Substitutions in an antibody Fv against a phage tail assembly chaperone

The binder covers a patch of strands and loops on phage tail assembly chaperone protein E (also called 41 or 14) from Psychrobacter. This surface mixes acidic side chains, an arginine, small hydrophobic spots and exposed backbone.

Target sequence, possibly one domain of the protein: MSAEKETQSATTLCEFVKLPVGILVDGKRYHDIELTPITVGQSYAASMNARETDLQVLVDLATMTHVPALGRALTYDELDSASRQDGQRLEIARIALEKKEREQATKSA

Starting antibody Fv: VH: EVTLKESGPALVKPTQTLTLTCTFSGFSISEPLARVGWIRQPPGKALEWLANISGDDTKVYNPSLKNRLTISKDTSKNQVVLTMTNMDPVDTATYYCARLYEGRFDVWGQGTMVTVSS VL: DIQMTQSPSSLSASVGDRVTITCLASEDIKKQLAWYQQKPGKAPKLLIYAASNLFSGVPSRFSGSGSGTDYTLTISSLQPEDFATYYCQQNLSPPYTFGGGTKVEIK

Here is the predicted structure of the unmutated complex.
């Protein structure tokens, strides 16, 4: 995935990631990921469908993590069963995305 | 307000290639998570998903029709184009484009009827 | 491919009746299911997503439930404008597949 695609969304934030192992969904591995910020409302809606044992940080990360080839975000279980290497790559991307969000807010002031 | 509208020929002869254009407004396909899909419905029958395309140019096709379908986009015109080769009378249907968001089609065009007949 | 089996194929009911439509997936779809309403000559409209979430602007008499392979759309008190065909659709993974439809006729 080219770095130019990741930077061209200046008014609408996202972070593109290519996962080394790939997320397993219905017998197929998906390596191309699009992360987007979520609102408090989206986090709450995801939490209302979560199990009591689900960790909130993973609920939020799954909700942020989209698979273009699936046209949807990951489920909690899909994220939870991901390789540790992929999980680390996603966390790095989330942090980068949050930094972009803060920087864009200060520029629009 | 998000809207989509299909355009293309109403009548196609067997073996010909169908080209359909979806023109939409109220969103850009370059926005994160924006995707447009095509669904068809033969008269009196169920809905069948055909293909979708995302802003990052990820294309997904119904495998039963994969050799016949091509989907593309023109971001500056807010258009998505579906091409289907080797049309047959069984392909007679209403063709819809729709916005795909979070795995669901939340806004649909009105549909365009395509008849395949000698 | 994930097959969606919808029942009944048609039903007739009176205004005010509670109507239940069932959708069975060929494998666990993890609540990745949407319901659509389609009136004659019109495009489908989204009613329910993620098995149980009501789409914006949809009347509260519509509700969805289920998990695993078994899903249900319920209309708690049928209204004259609810005459339509209803489709479920799995969105766990492509190909996105629809049920065969349930035609609801109002007496």
């Amino acid at each position: 995935m080219s770095a130019e695609k990741e930077t061209q969304s200046a008014t609408t934030l996202c972070e593109f990631v290519k996962l080394p192992v790939g997320i397993l969904v219905d017998g197929k591995r998906y390596h191309d990921i699009e992360l987007t910020p979520i609102t408090v409302g989206q986090s709450y809606a995801a939490s209302m469908n979560a199990r009591e044992t689900d960790l909130q940080v993973l609920v939020d990360l799954a909700t942020m993590t989209h698979v273009p080839a699936l046209g949807r975000a990951l489920t909690y279980d899909e994220l939870d069963s991901a390789s540790r290497q992929d999980g680390q790559r996603l966390e790095i991307a989330r942090i980068a995305l949050e930094k972009k969000e803060r920087e864009q807010a200060t520029k629009s002031a | 307000e998000v809207t989509l509208k299909e355009s293309g020929p109403a009548l196609v002869k067997p073996t010909q290639t169908l080209t359909l254009t979806c023109t939409f407004s109220g969103f850009s396909i370059s926005e994160p998570l924006a995707r447009v899909g095509w669904i068809r419905q033969p008269p009196g029958k169920a809905l069948e998903w055909l293909a979708n395309i995302s802003g990052d140019d990820t294309k997904v096709y119904n495998p039963s029709l994969k050799n016949r379908l091509t989907i593309s986009k023109d971001t500056s015109k807010n258009q998505v184009v579906l091409t289907m080769t080797n049309m047959d009378p069984v392909d007679t249907a209403t063709y819809y484009c729709a916005r795909l968001y979070e795995g669901r089609f939340d806004v649909w065009g009105q549909g365009t009827m395509v008849t395949v007949s000698s | 491919d994930i097959q969606m089996t919808q029942s009944p194929s048609s039903l007739s009911a009176s205004v005010g009746d509670r109507v239940t439509i069932t959708c069975l997936a060929s494998e666990d779809i993890k609540k990745q299911l949407a319901w659509y309403q389609q009136k004659p000559g019109k495009a489908p409209k989204l009613l329910i997503y993620a098995a149980s979430n009501l789409f914006s602007g949809v009347p509260s008499r519509f509700s969805g439930s289920g998990s695993g392979t078994d899903y249900t759309l319920t209309i708690s008190s049928l209204q004259p404008e609810d005459f339509a065909t209803y489709y479920c659709q799995q969105n766990l993974s492509p190909p996105y597949t629809f049920g065969g439809g349930t035609k609801v006729e109002i007496k």

Binder residues are marked VH or VL, and unmarked residues are the target's. Numbering is sequential along each chain. Each variant is built on and compared with the parent sequence, the best design so far. All structures and binding effects here are inferred by computation, not observed in experiments.

1. What does VH Pro32→His/Ser54→Val do, where the proline rests on Thr12, Cys14 and Thr36 and the serine grazes Pro68? The pair is predicted to be neutral and is not kept. The histidine hydrogen-bonds to Glu34 and Thr36, perhaps only making up for lost packing, while the valine stays marginal.

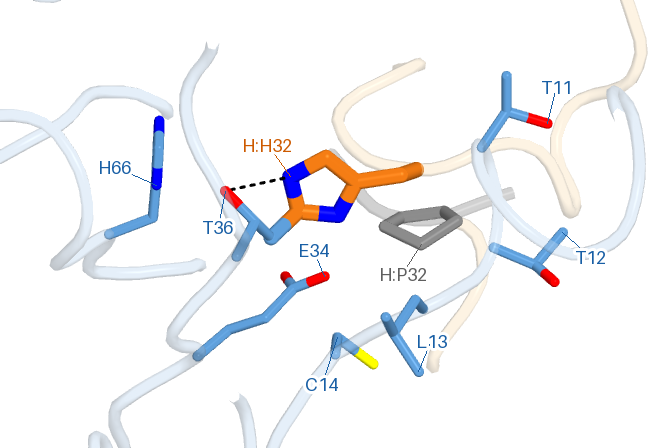
VH Pro32→His near Glu34 and Thr36, with the old side chain gray, the new one orange and target residues blue. The close-ups each come from a single predicted structure, whose polar contacts are dashed; the text follows the consensus of the predictions, so the two can differ.

2. How does VH Glu102→Tyr/VL Pro94→Val fare, given that the glutamate hydrogen-bonds to His66 and the proline lies against Leu70? Computed binding goes down sharply. No reliable binding pose emerges, so a lost hydrogen bond and an altered loop shape are only possible explanations.

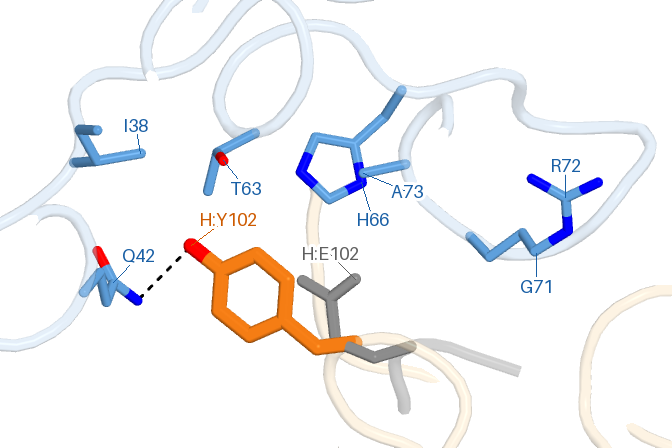
VH Glu102→Tyr near His66, Arg72 and Ala73.

3. What about VL Ser93→Phe/Tyr96→Met, at residues that hydrogen-bond to Asp26 and the Leu70 backbone, respectively? This is predicted to be severely damaging. The binder cannot be placed with confidence, plausibly because both bonding hydroxyls are gone.

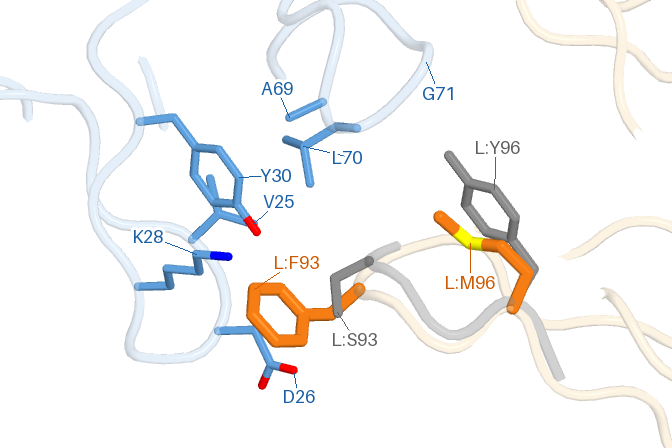
VL Ser93→Phe/Tyr96→Met overlaid on the parent pose, near Asp26 and Leu70.

4. What follows from VH Leu33→Arg/Gly103→Asn, where the leucine contacts Thr36 and His66 and the glycine bonds backbone to backbone with Gly71? The variant scores far below the parent sequence. Its pose is uncertain, but either larger side chain could crowd a close fit.

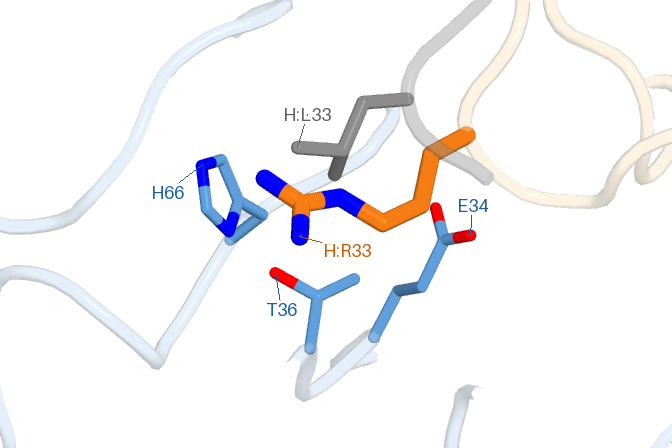
VH Leu33→Arg overlaid on the parent pose, near Glu34, Thr36 and His66.

5. Does VH Asp56→Gln/VL Ser52→Thr matter, with the aspartate against Phe16 and Pro68 and the serine just reaching Asn49? It is predicted to be tolerated, without gain, and the parent sequence stays. The glutamine retains only Phe16 and the threonine remains peripheral, suggesting that neither original side chain is essential.

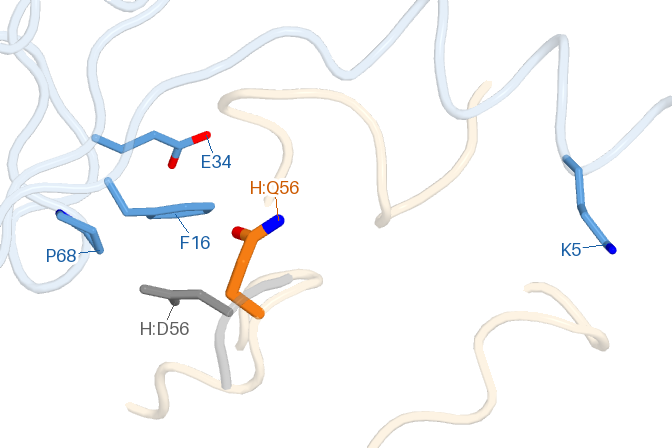
VH Asp56→Gln near Phe16 and Pro68.

6. What happens with VH Arg35→Lys/Thr58→Tyr, when the arginine pairs with Glu34 and touches Gly71, and the threonine meets Pro68 and Ala69? The modelled interaction gets much weaker. There is no dependable pose to inspect, though lysine may lack the reach and bonding geometry of arginine.

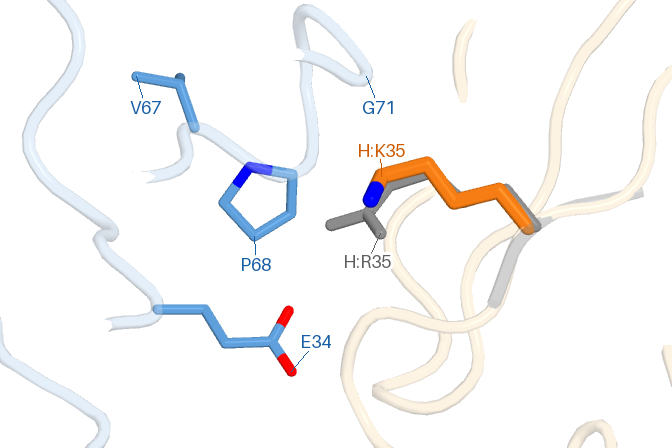
VH Arg35→Lys overlaid on the parent pose, near Glu34 and Gly71.

7. What comes of VH Glu31→Ala/Gly55→Arg, at positions with no consistent target contact? Computed binding goes up, and this becomes the parent sequence. The arginine forms a salt bridge with Glu34 and leans on Cys14, which VH Pro32 releases. The alanine makes no lasting contact, although removing a negative charge may also suit this partly acidic surface.

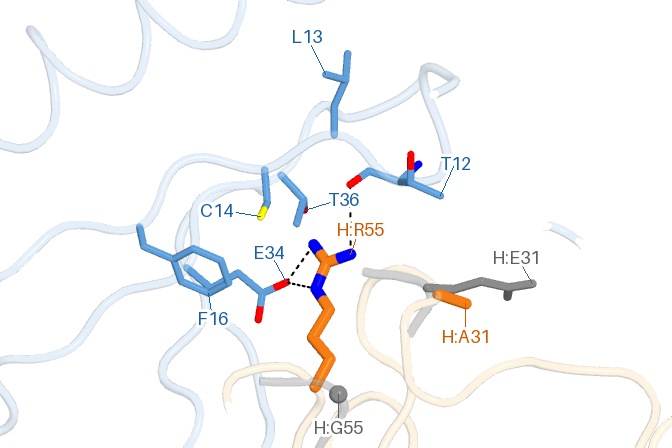
VH Glu31→Ala/Gly55→Arg with Cys14, Phe16 and Glu34.

8. How does VH Ser28→Asp/Gly103→Tyr compare, changing a serine with no regular contact and the glycine bonded to Gly71? It is predicted to be strongly deleterious. No trustworthy pose results, possibly because a ring leaves too little room for the two backbones to meet.

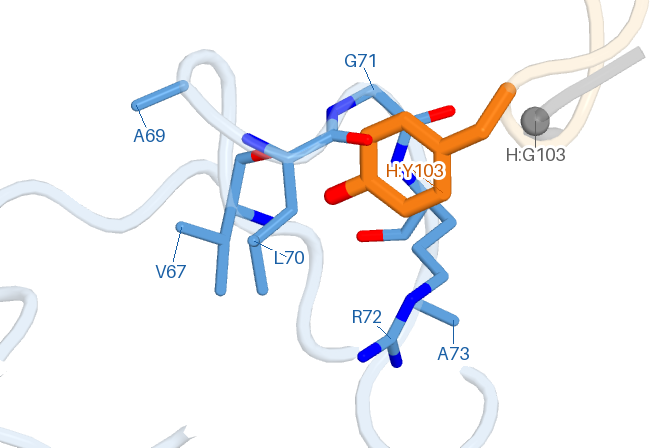
VH Gly103→Tyr overlaid on the parent pose, near Gly71 and Arg72.

9. What is the effect of VH Arg55→Gly/Gly103→Asn, where the arginine engages Cys14 and Glu34 and the glycine engages Gly71? Computed binding falls steeply, leaving the pose unresolved. The starting design manages with glycine at VH 55, so the asparagine is the likelier cause.

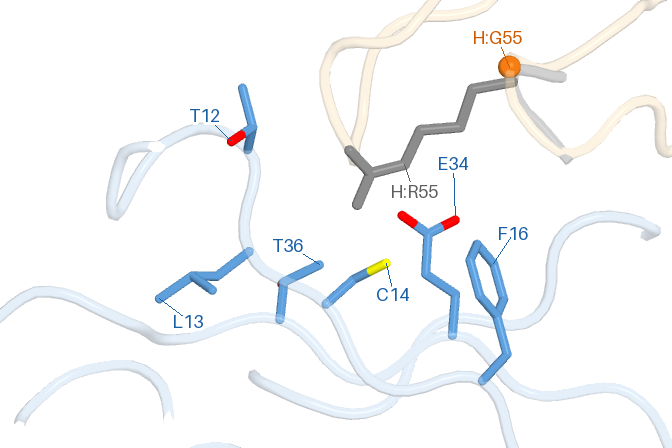
VH Arg55→Gly overlaid on the parent pose, near Cys14 and Glu34.

10. Where does VH Glu102→Lys/VL Gln32→Gly lead, with the glutamate bonded to His66 and the Ala73 backbone, and the glutamine against Arg72? It scores far below the parent sequence and has no convincing pose. Lysine cannot accept hydrogen bonds as glutamate does, and glycine offers no side chain for packing, so either could contribute.

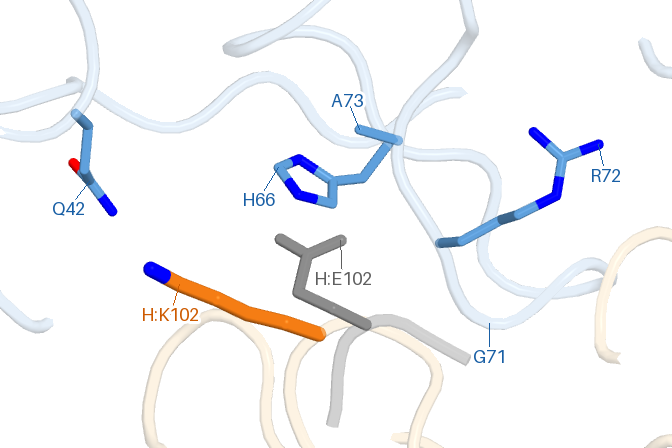
VH Glu102→Lys overlaid on the parent pose, near His66 and Ala73.

11. What of VH Thr58→Ile/VL Gln32→Tyr, where the threonine touches Pro68 and Ala69 and the glutamine touches Arg72? The modelled interaction gets weaker. The isoleucine adds Asp32 and the tyrosine adds Thr75, but VL Asn91 loses its backbone hydrogen bond to Arg72, and VH Asp56 leaves Pro68 and sits near the like-charged Glu34. These costs may outweigh the extra packing.

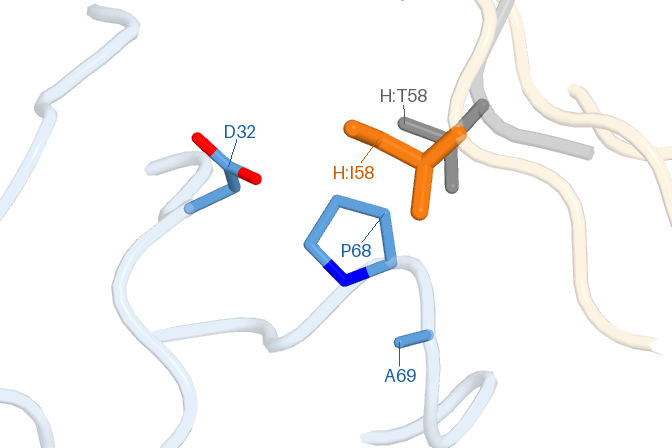
VH Thr58→Ile near Asp32, Pro68 and Ala69.

12. How does VL Leu92→Phe/Ser93→Lys perform, when the leucine backbone bonds to Arg72 and the serine bonds to Asp26? It is predicted to be damaging. The phenylalanine keeps the backbone bond and lies against Asp26 and Arg72, while the lysine forms a salt bridge with Asp26. These gains do not explain the decline, though the serine's short hydrogen bond may fit better.

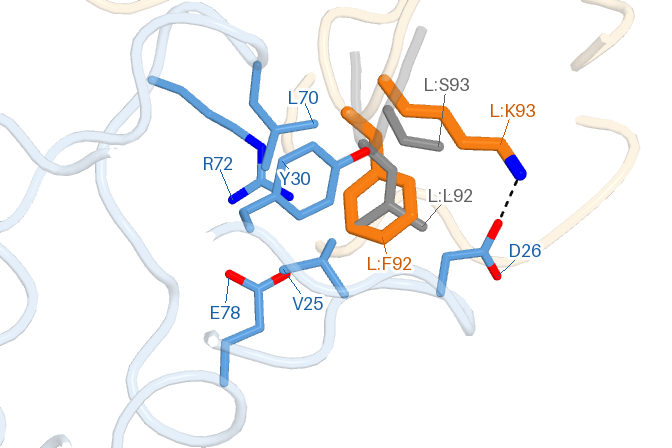
VL Leu92→Phe/Ser93→Lys near Asp26 and Arg72.

13. What does VH Pro32→Thr/Thr58→Tyr bring, with the proline now on Thr11 and Thr12 and the old threonine on Pro68 and Ala69? Computed binding is about level, so the parent sequence stays. VH Thr32 only brushes Thr12, and the tyrosine keeps both neighbors. Its tolerance here points toward the lysine as the problem in variant 6.

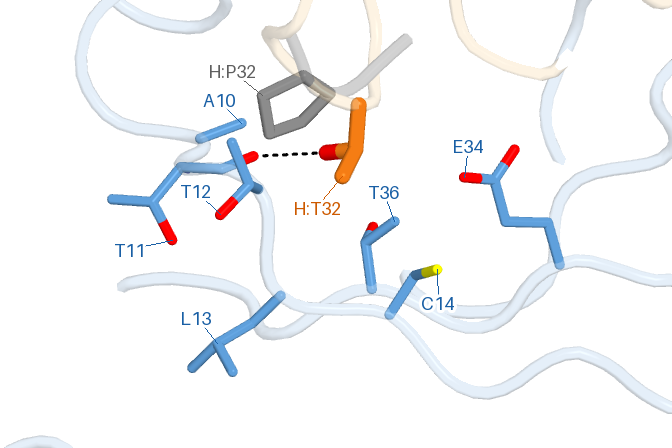
VH Pro32→Thr near Thr11 and Thr12.

14. And VH Pro32→Gln/Gly103→Asp, which changes that same proline and the glycine paired with Gly71? It is predicted to be highly deleterious, with no reliable pose. Since VH 32 accepts other residues, losing the glycine is the more probable reason.

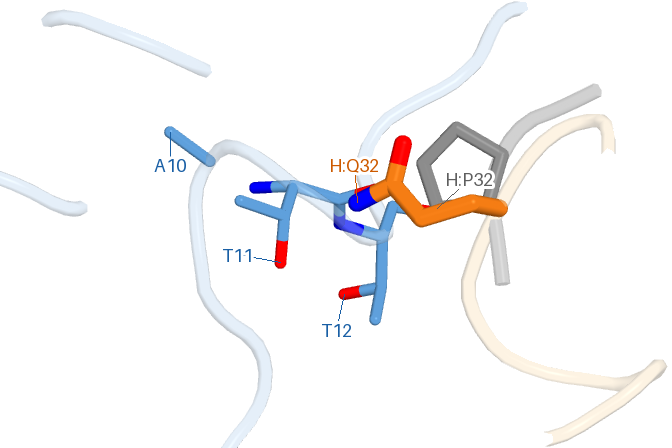
VH Pro32→Gln overlaid on the parent pose, near Thr11 and Thr12.

15. What results from VL Lys30→Ser/Leu92→Tyr, where the lysine has no stable contact and the leucine backbone bonds to Arg72? The pair is predicted to be advantageous and is carried forward. The tyrosine preserves that bond and settles against Val25 and Asp26, while the serine skims Thr75. Added packing with VL Ser93 intact may explain the gain, though neither substitution is tested alone.

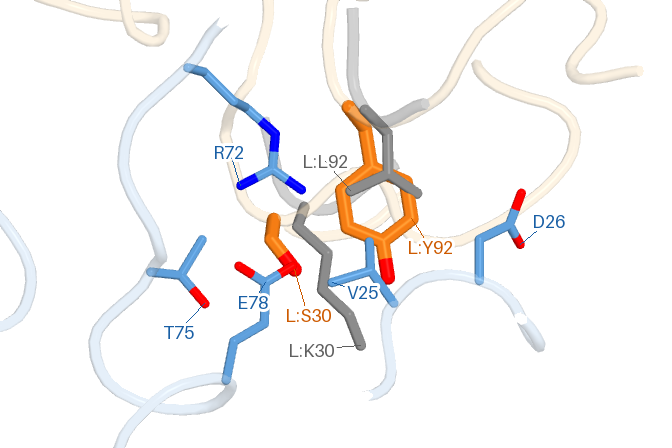
VL Lys30→Ser/Leu92→Tyr near Val25, Asp26, Arg72 and Thr75.

16. How does VL Gln32→Phe/Ser93→Arg turn out, with the glutamine against Arg72 and Thr75 and the serine bonded to Asp26? Computed binding goes down. The phenylalanine keeps both contacts and the arginine makes a salt bridge with Asp26, but VL Tyr92 shifts from Val25 and Asp26 to Arg72. VL Asn91 also loses its bond to Arg72, as in variant 11, suggesting that a ring at VL 32 disturbs it.

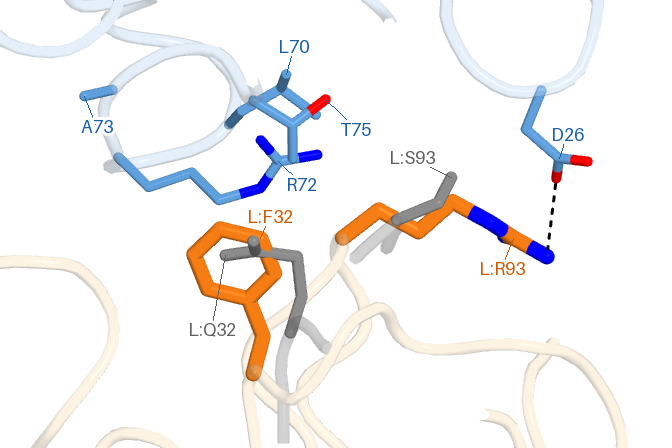
VL Gln32→Phe/Ser93→Arg near Asp26, Arg72 and Thr75.

17. What does VH Arg35→Ile/Thr58→Ile do, now that the arginine touches only Gly71 and the threonine still meets Pro68 and Ala69? The modelled interaction gets stronger, and both substitutions are kept. VH Ile35 holds the Gly71 contact and VH Ile58 adds Asp32, although VH Asp56 comes near Glu34. With the arginine's salt bridge already absent, compact hydrophobic side chains may suit this loop better.

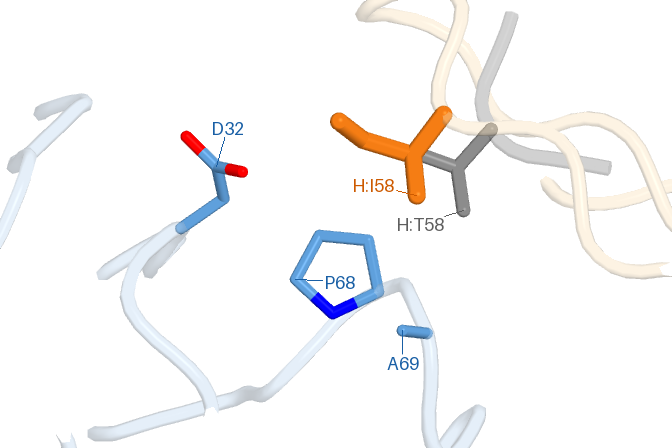
VH Thr58→Ile beside Asp32, Pro68 and Ala69.

Variant 17 is the best overall, with predicted binding far above the start. It carries VH Glu31→Ala/Arg35→Ile/Gly55→Arg/Thr58→Ile and VL Lys30→Ser/Leu92→Tyr.

Final sequence: VH: EVTLKESGPALVKPTQTLTLTCTFSGFSISAPLAIVGWIRQPPGKALEWLANISRDDIKVYNPSLKNRLTISKDTSKNQVVLTMTNMDPVDTATYYCARLYEGRFDVWGQGTMVTVSS VL: DIQMTQSPSSLSASVGDRVTITCLASEDISKQLAWYQQKPGKAPKLLIYAASNLFSGVPSRFSGSGSGTDYTLTISSLQPEDFATYYCQQNYSPPYTFGGGTKVEIK

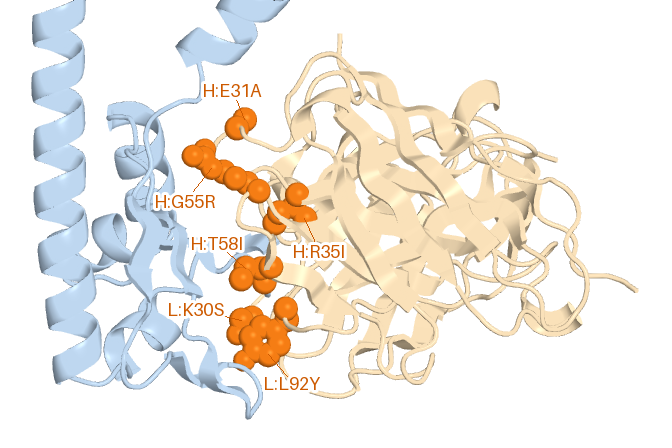
The final complex, with the target pale blue, the binder pale orange and side chains that differ from the start as orange spheres.

The predictions favor a binder that preserves its hydrogen bonds along the target's His66 to Arg72 stretch: VH Glu102 to His66, VH Gly103 to Gly71, VL Tyr96 to Leu70, and the VL 91 and 92 backbones to Arg72. Around these, they favor packing from leucine at VH 33, isoleucines at VH 35 and 58, and tyrosine at VL 92, with a small hydroxyl at VL 93 for Asp26. Arginine at VH 55 belongs to the favored set, though in the final model it rests on Phe16 without its earlier salt bridge. VH 32 and 56 appear more permissive.

Because substitutions come in pairs, individual blame remains an inference. Still, the predictions argue against any side chain at VH 103, replacing VH Glu102, aromatic rings at VL 32, and long basic residues at VL 93, even where these create a salt bridge.